# Side-chain replacements in a nanobody designed against a MafI family immunity protein

The target is a MafI family immunity protein from Actinomycetes, possibly a single domain of it.

Target sequence: MDAVEYTAEIKELLEESLISTPSVAVDVRDLLVAGEFSLAFDTMCSWIYEDELPISSDFYERLVRLSEDLGSHDLITLMHELVTG

Starting nanobody, numbered sequentially along the chain: QVQLVESGGGLVQAGGSLRLSCAASGSISSRNEWGWYRQAPGKQRELVATIFGIGIASYADSVKGRFTISRDNAKNTVYLQMNSLKPEDTAVYYCRHLEIEGGDAEEYWGQGTQVTVSS

Predicted structure:
Amino acid sequence: MDAVEYTAEIKELLEESLISTPSVAVDVRDLLVAGEFSLAFDTMCSWIYEDELPISSDFYERLVRLSEDLGSHDLITLMHELVTG
Amino acid sequence: QVQLVESGGGLVQAGGSLRLSCAASGSISSRNEWGWYRQAPGKQRELVATIFGIGIASYADSVKGRFTISRDNAKNTVYLQMNSLKPEDTAVYYCRHLEIEGGDAEEYWGQGTQVTVSS
Repeated sequence: MDAVEYTAEIKELLEESLISTPSVAVDVRDLLVAGEFSLAFDTMCSWIYEDELPISSDFYERLVRLSEDLGSHDLITLMHELVTG
Repeated sequence: QVQLVESGGGLVQAGGSLRLSCAASGSISSRNEWGWYRQAPGKQRELVATIFGIGIASYADSVKGRFTISRDNAKNTVYLQMNSLKPEDTAVYYCRHLEIEGGDAEEYWGQGTQVTVSS
């Protein structure tokens, strides 16, 4: 997956997430512009987990796929508890 | 109001180690993120490491395996252990604290501490 693909996928996940804090969204987008895709992914996922925001099973599967490239396996495993529906 | 004070910077030879500290004064919430950023002369400020209230840490690719972020909640202090330092790590290092209050984020920055790594 190249930089354009990472940017598009993480932006889509961010928009679909229940993250409602503008500063967090700005931070994630700034990291994508800087080319720090792992850090952007980790930042997004960490706030979702810390705020205990529900996610769908489809959303979770997309996180798992990205983690194969970007890491953060322990966090993604923990996030399974947030899956609803 | 939260005030952040960094310490621990200095001059060190390549391959050496430094430990930065950032202590918060005042009241902080449990929903928070600490970050260490750095800015070298003529470059944009970049995120180096983050740690969340639940203890999950993340790192920029350039520092993975060399830097470790940690926190001591009893002291409202975050640390950055920097090992195997390189001249490329030379920068002013800033502590950032982001916390959620009333559905919005409050952002606090320290004044910075200089790290200089000589070859």

All structures and effects on binding described here are estimates from computation, not measurements.

## Mutant 1

The starting design is the first template, meaning the best design so far. The replacement is arginine 96 to methionine, in CDR3, where the arginine forms a salt bridge with target Asp27. The predicted outcome for binding is a large decline.

No reliable pose is obtained. Methionine is long but uncharged, so losing the partner for the aspartate is the likely cause. The template is unchanged.

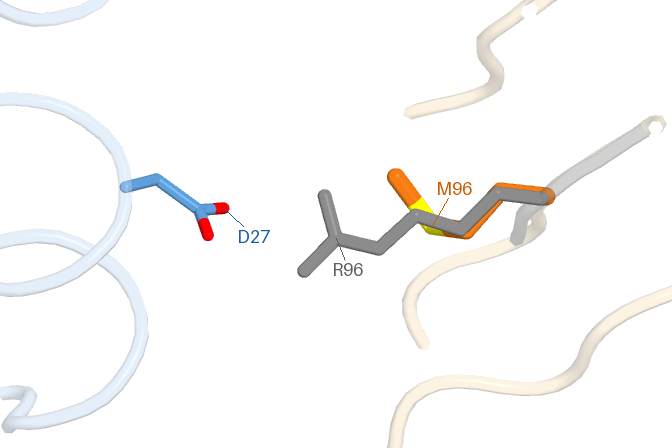
Arginine 96 to methionine near target Asp27, with the mutant superimposed on the template's pose; the old side chain is gray, the new one orange and target residues blue. In every panel, a dashed line is a polar contact in that particular model; the text follows the consensus of the predictions, so the two can differ.

## Mutant 2

In CDR1, glutamate 33 to valine replaces a residue that lies against target Trp47, hydrogen-bonds to it and sits near the like-charged Asp27. Given this replacement, the binder is expected to bind about as well as the template.

Valine still touches Trp47 and removes the charge repulsion, but its hydrogen bond is gone, as is the backbone bond between binder Asn32 and target Glu50. These effects may cancel. Glu33 is retained.

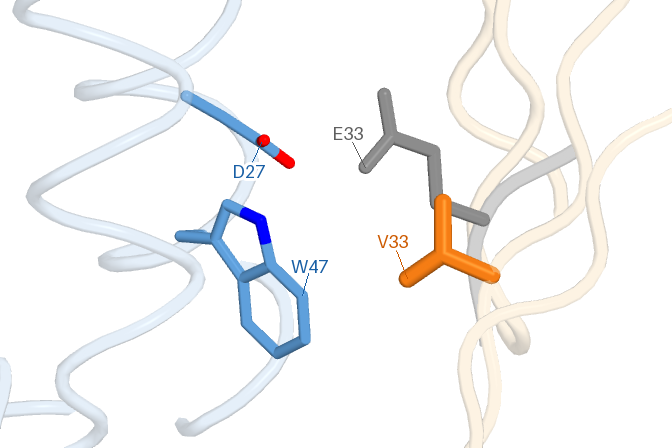
Glutamate 33 to valine, with target Asp27 and Trp47.

## Mutant 3

Modeled here is isoleucine 54 to asparagine, at a CDR2 position that rests against target Tyr49 and Glu50. It is predicted to impair binding severely.

The mutant has no dependable pose. An amide may be poorly accommodated beside the tyrosine ring, although there are no contacts from which to confirm this. Ile54 stays.

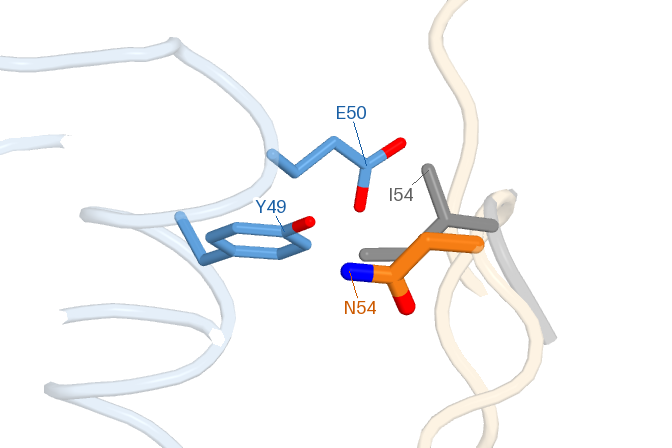
Isoleucine 54 to asparagine, superimposed on the template's pose, with target Tyr49 and Glu50.

## Mutant 4

A change is made in CDR2: isoleucine 56 to tyrosine. The isoleucine contacts target Tyr49 and Leu75. The computed outcome for binding is an improvement.

Tyrosine keeps the contact with Leu75 and meets Asp42 in place of Tyr49, while binder Phe52 loses its contact with target Glu50. A broad ring with a polar tip probably suits a patch that combines a leucine with an acidic residue. This mutant becomes the template.

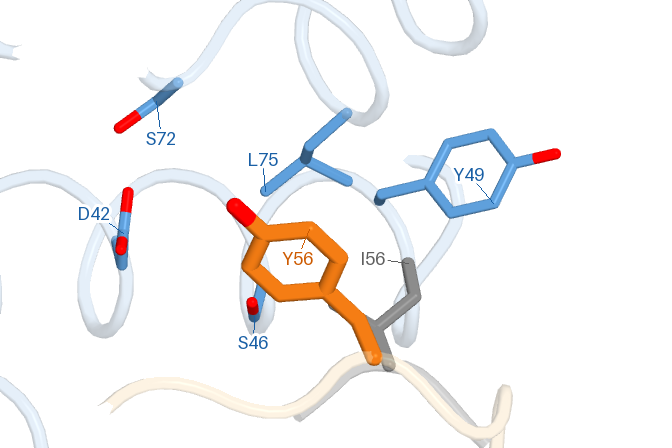
Isoleucine 56 to tyrosine, with target Asp42, Ser46, Tyr49, Ser72 and Leu75.

## Mutant 5

Phenylalanine 52 to tryptophan alters a CDR2 ring that sits against Thr43, Ser46 and Trp47 on a target helix. With this replacement, the binder is predicted to bind far worse.

The complex cannot be modeled with confidence. Tryptophan is aromatic too, so the site probably depends on a particular size and shape, which the larger indole does not match. The template keeps Phe52.

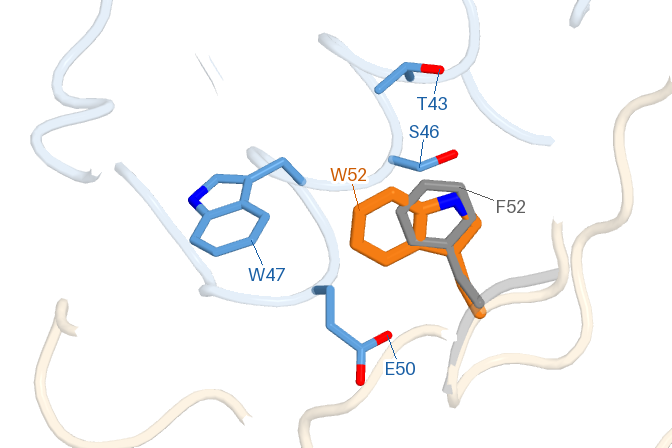
Phenylalanine 52 to tryptophan, with target Thr43, Ser46, Trp47 and Glu50.

## Mutant 6

This mutant combines serine 29 to glycine with arginine 31 to lysine in CDR1. The serine has no consistent target contact, and the arginine forms a salt bridge with target Asp51. In the model, the pair enhances binding.

Lysine preserves the salt bridge and also lies along target Glu50 and Asp51. Gly29 stays clear of the target, while binder Gly103 gains a backbone hydrogen bond to target Thr21. Lysine may fit the acidic patch more closely, or glycine may ease the loop's conformation; their contributions cannot be separated. Both enter the template.

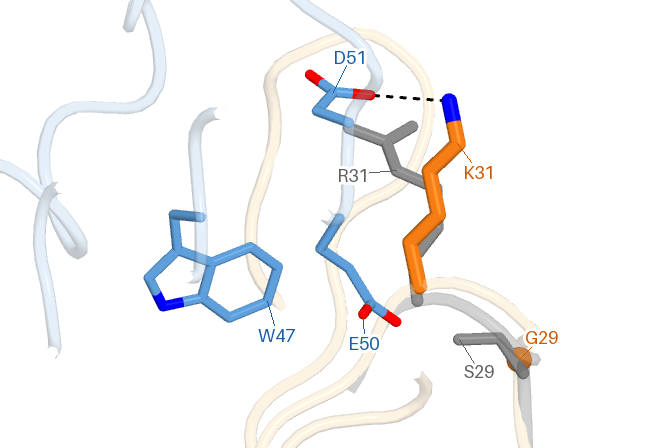
Arginine 31 to lysine and serine 29 to glycine, with target Trp47, Glu50 and Asp51.

## Mutant 7

The replacement is phenylalanine 52 to leucine, again at the ring that meets target Thr43, Ser46 and Trp47. The predicted result is a steep decline in binding.

No trustworthy pose emerges. Leucine is hydrophobic, but smaller and branched. Taken with the tryptophan result, this suggests that the site needs the dimensions of a flat phenyl ring. Phe52 remains.

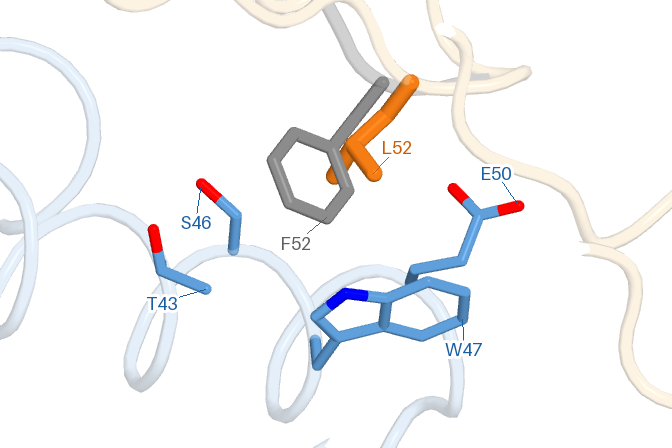
Phenylalanine 52 to leucine, with target Thr43, Ser46, Trp47 and Glu50.

## Mutant 8

Tyrosine 56 to glycine removes a side chain that, in the current template, touches target Asp42, Ser72 and Leu75 and hydrogen-bonds to Ser72. The binder is then expected to bind the target worse.

Glycine makes no lasting contact. Binder Asp61 gains a backbone hydrogen bond to target Glu36, and the bond between binder Gly103 and target Thr21 disappears. The decline probably reflects the surface left uncovered without the ring. Tyr56 is kept.

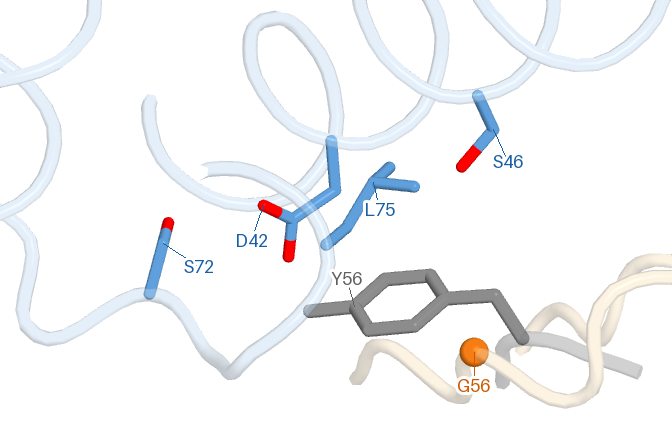
Tyrosine 56 to glycine, with target Asp42, Ser46, Ser72 and Leu75.

## Mutant 9

Modeled together are tyrosine 59 to asparagine in CDR2 and isoleucine 100 to valine in CDR3. The tyrosine only grazes target Leu39, while the isoleucine contacts target Thr21 and Trp47. Predicted binding is essentially unaffected.

Both new residues keep their predecessors' contacts, which probably explains the tolerance. Binder Asp61 again gains its backbone bond to target Glu36, and binder Gly103 loses its bond to target Thr21. Neither replacement is carried forward.

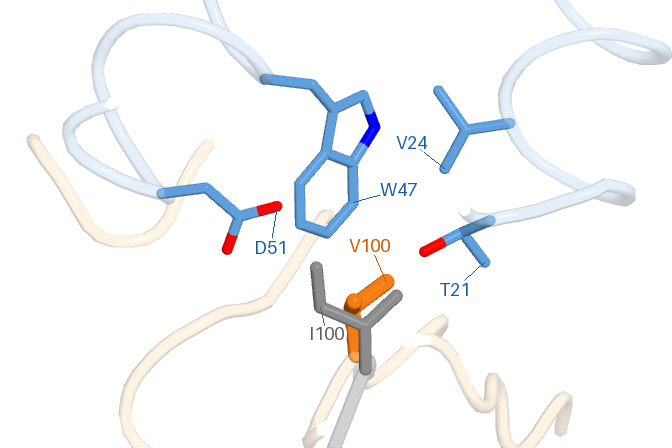
Isoleucine 100 to valine, with target Thr21, Val24, Trp47 and Asp51.

## Mutant 10

A change is made at the CDR3 salt bridge to target Asp27: arginine 96 to tyrosine. The computed outcome is a large decline in binding.

Tyrosine hydrogen-bonds to Asp27 but cannot balance its charge. Binder Glu107 now lies close to that aspartate, and the bond from binder Gly103 to target Thr21 is lost. Together with the methionine result, this points to a need for positive charge at position 96. The template is unchanged.

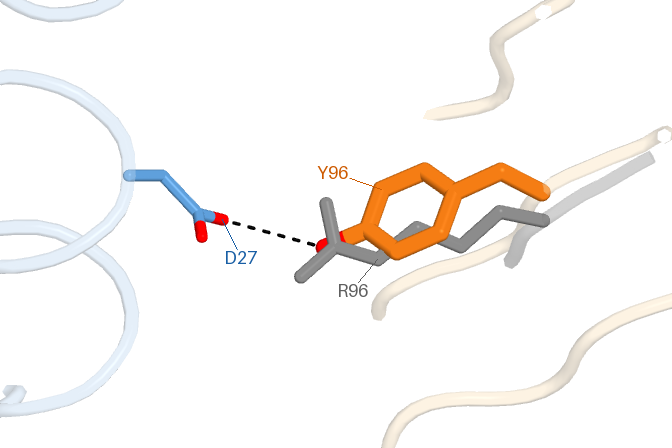
Arginine 96 to tyrosine, with target Asp27.

## Mutant 11

Serine 30 to arginine in CDR1 is paired with phenylalanine 52 to threonine in CDR2. The serine brushes target Glu50, and the phenylalanine lies against target Thr43, Ser46 and Trp47. Given both replacements, the binder is predicted to bind much worse.

Its placement on the target becomes uncertain. Loss of the phenyl ring would be consistent with the earlier results at position 52, but the effect of Arg30 is not isolated. Neither is adopted.

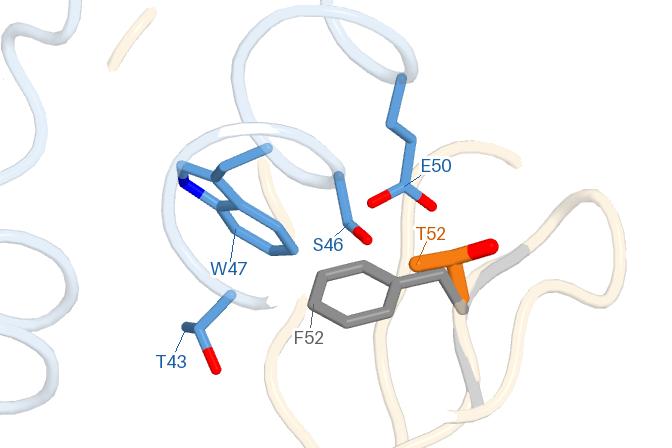
Phenylalanine 52 to threonine, with target Thr43, Ser46, Trp47 and Glu50.

## Mutant 12

The next replacement modeled is isoleucine 54 to serine. The isoleucine touches target Tyr49 and Glu50 and makes a backbone hydrogen bond to Glu50. Binding is predicted to stay about the same.

Serine keeps the Tyr49 contact and the backbone bond, giving up only the packing against Glu50. Polarity alone therefore seems not to explain the asparagine result, which may reflect that residue's geometry or the earlier template. Ile54 is retained.

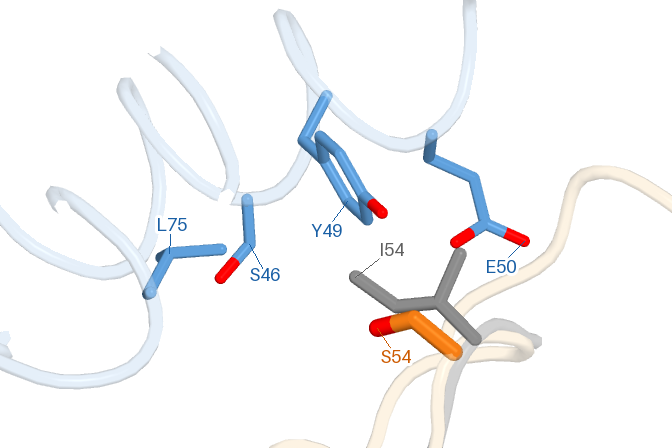
Isoleucine 54 to serine, with target Ser46, Tyr49, Glu50 and Leu75.

## Mutant 13

The change is leucine 98 to threonine, at a CDR3 position that rests on target Trp47. The predicted outcome for binding is a decline.

Threonine still reaches Trp47, but binder Glu33 loses its hydrogen bond to that residue. The shorter, more polar side chain probably covers the indole less well. Leu98 stays in the template.

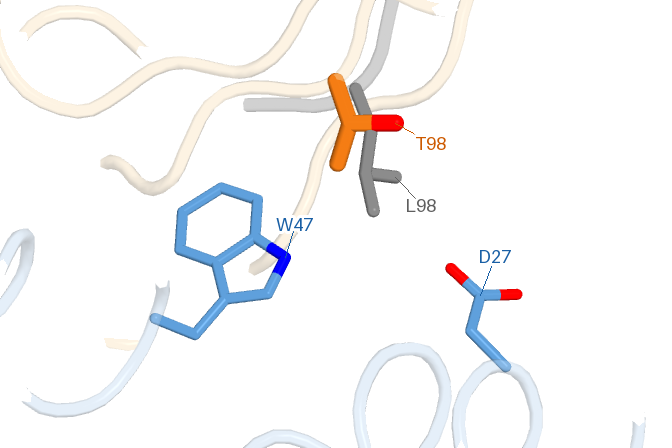
Leucine 98 to threonine, with target Asp27 and Trp47.

## Mutant 14

Asparagine 32 to tyrosine alters a CDR1 residue whose contact is a backbone hydrogen bond to target Glu50. With this replacement, the binder is expected to bind the target better.

The backbone bond persists, the ring adds no clear target contact, and binder Glu33 loses its hydrogen bond to target Trp47. The contacts do not explain the gain; one possibility is that tyrosine steadies the loop. This mutant becomes the template.

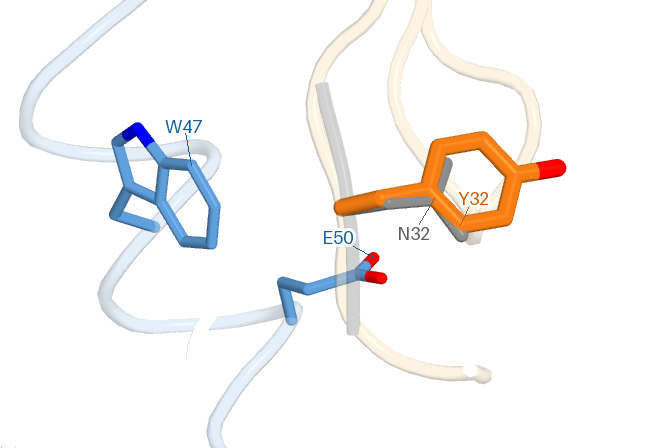
Asparagine 32 to tyrosine, with target Trp47 and Glu50.

## Mutant 15

Isoleucine 54 to serine is modeled again, now alongside binder Tyr32. The isoleucine still contacts target Tyr49 and Glu50, with a backbone bond to the latter. The replacement leaves computed binding largely unaffected.

Serine again retains the Tyr49 contact and the backbone bond, and binder Glu33 regains its hydrogen bond to target Trp47. A large hydrophobic side chain appears to be dispensable here. The template is unchanged.

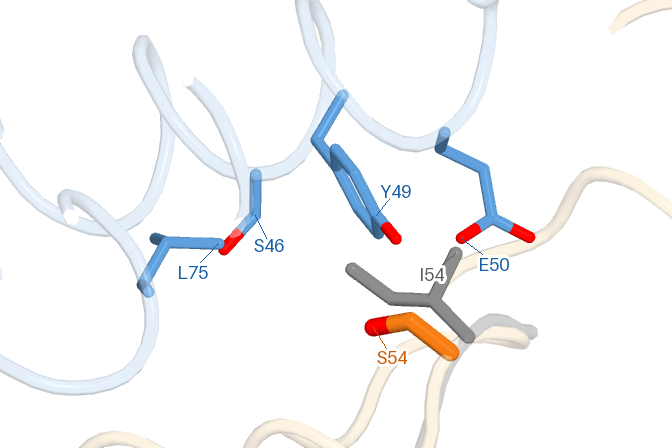
Isoleucine 54 to serine, with target Ser46, Tyr49, Glu50 and Leu75.

## Mutant 16

CDR3 receives leucine 98 to phenylalanine and isoleucine 100 to alanine. Both original residues contact target Trp47, and the isoleucine also touches Thr21. The predicted outcome is no appreciable change in binding.

Phenylalanine extends to target Ser23 and Val24 while staying on Trp47, and alanine keeps the isoleucine's partners. However, binder Lys31 loses its packing and salt bridge with target Asp51. The added surface may offset that loss and the smaller alanine. Neither replacement is kept.

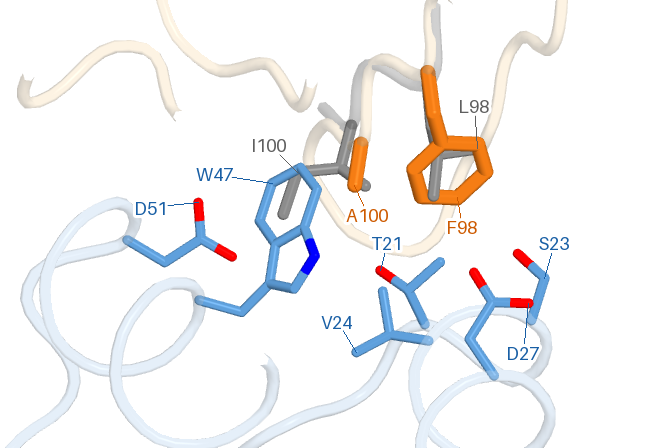
Leucine 98 to phenylalanine and isoleucine 100 to alanine, with target Thr21, Ser23, Val24, Asp27, Trp47 and Asp51.

## Mutant 17

Leucine 98 to arginine changes the same CDR3 position, which lies against target Trp47. The binder is then predicted to bind the target worse.

Arginine forms a salt bridge with target Asp27, hydrogen-bonds to the backbone of Ser23 and touches Val24, but it no longer meets Trp47. As with threonine, poorer hydrophobic cover of the tryptophan is the likely cost, and the new polar contacts apparently do not repay it. Leu98 remains.

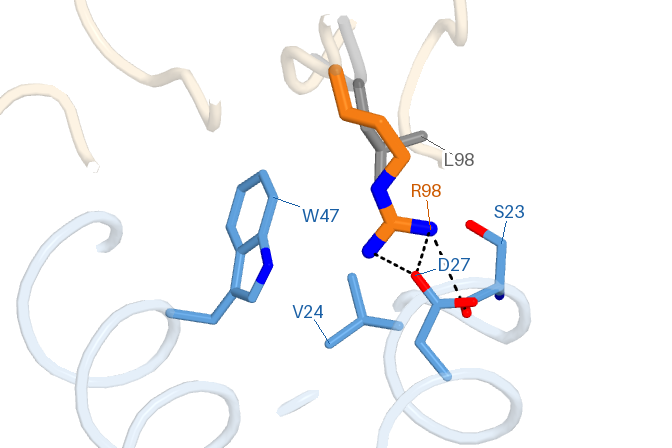
Leucine 98 to arginine, with target Ser23, Val24, Asp27 and Trp47.

## Mutant 18

Modeled in this case is tyrosine 59 to arginine, at a CDR2 position in only marginal contact with target Leu39. Predicted binding is about the same.

Arginine makes the same glancing contact and forms no salt bridge with the target. The position probably lies too far toward the edge of the interface for its chemistry to matter much. The template keeps Tyr59.

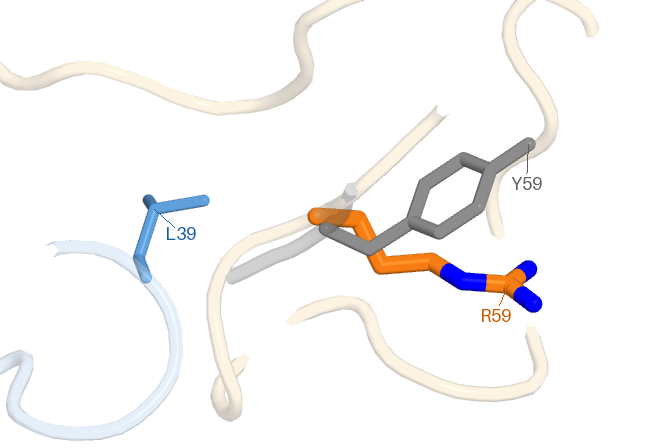
Tyrosine 59 to arginine, with target Leu39.

## Mutant 19

A change is made in CDR1: tyrosine 32 to valine, at a residue that hydrogen-bonds to target Glu50 through the backbone. The computed outcome for binding is a decline.

That bond survives, but binder Phe52 loses target Thr43, and binder Tyr56 loses both its packing on target Asp42 and its hydrogen bond to Ser72. Since asparagine, tyrosine and valine all make the backbone bond, the side chain probably acts indirectly, perhaps by influencing how CDR2 is seated. Tyr32 is retained.

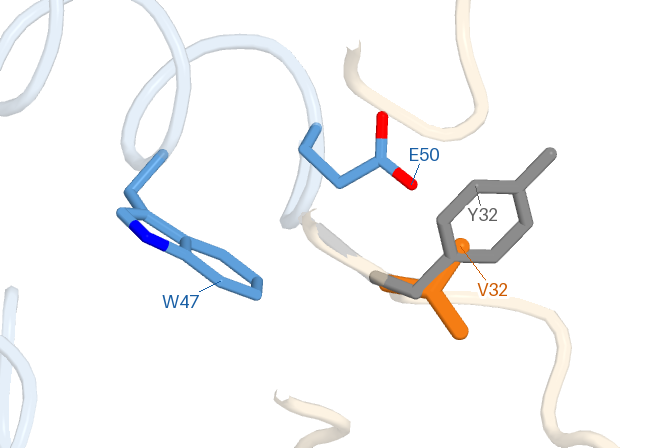
Tyrosine 32 to valine, with target Trp47 and Glu50.

## Final design and what the target favors

The best design is mutant 14, which carries serine 29 to glycine, arginine 31 to lysine, asparagine 32 to tyrosine and isoleucine 56 to tyrosine. It is predicted to bind far better than the starting design, and its interface is modeled with confidence.

Final sequence: QVQLVESGGGLVQAGGSLRLSCAASGSIGSKYEWGWYRQAPGKQRELVATIFGIGYASYADSVKGRFTISRDNAKNTVYLQMNSLKPEDTAVYYCRHLEIEGGDAEEYWGQGTQVTVSS

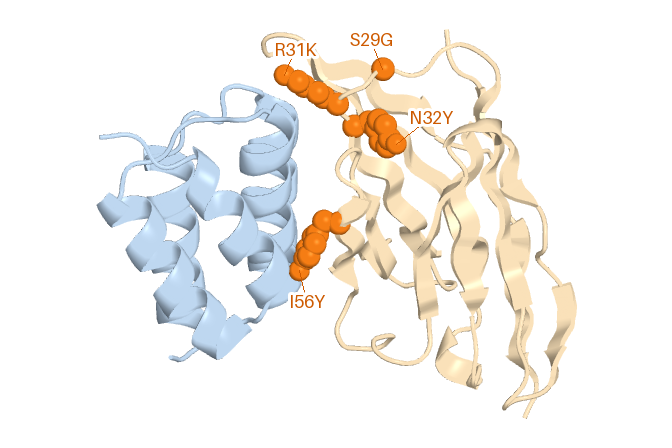
The final complex, with the target pale blue, the binder pale orange and the side chains that differ from the start shown as orange spheres.

The predictions favor a binder that covers target Trp47 and matches the nearby acidic residues. The most sensitive binder positions are Phe52, whose ring fits against target Thr43, Ser46 and Trp47, and Arg96, whose charge pairs with target Asp27. Position 98 favors a substantial hydrophobic side chain on Trp47, and position 56 favors tyrosine across target Asp42, Ser72 and Leu75. Lys31, introduced together with Gly29, pairs with target Asp51, while binder residues 32, 53 and 54 hold Glu50 through backbone hydrogen bonds. Tyrosine is the preferred residue tested at 32, for reasons that remain uncertain.

Binder positions 33, 59 and 100 tolerate the replacements tested, and 54 accepts serine. The predictions argue against changing the size or shape of Phe52, neutralizing Arg96, removing the rings at 32 and 56, placing asparagine at 54, or trading hydrophobic cover of target Trp47 at position 98 for polar contacts.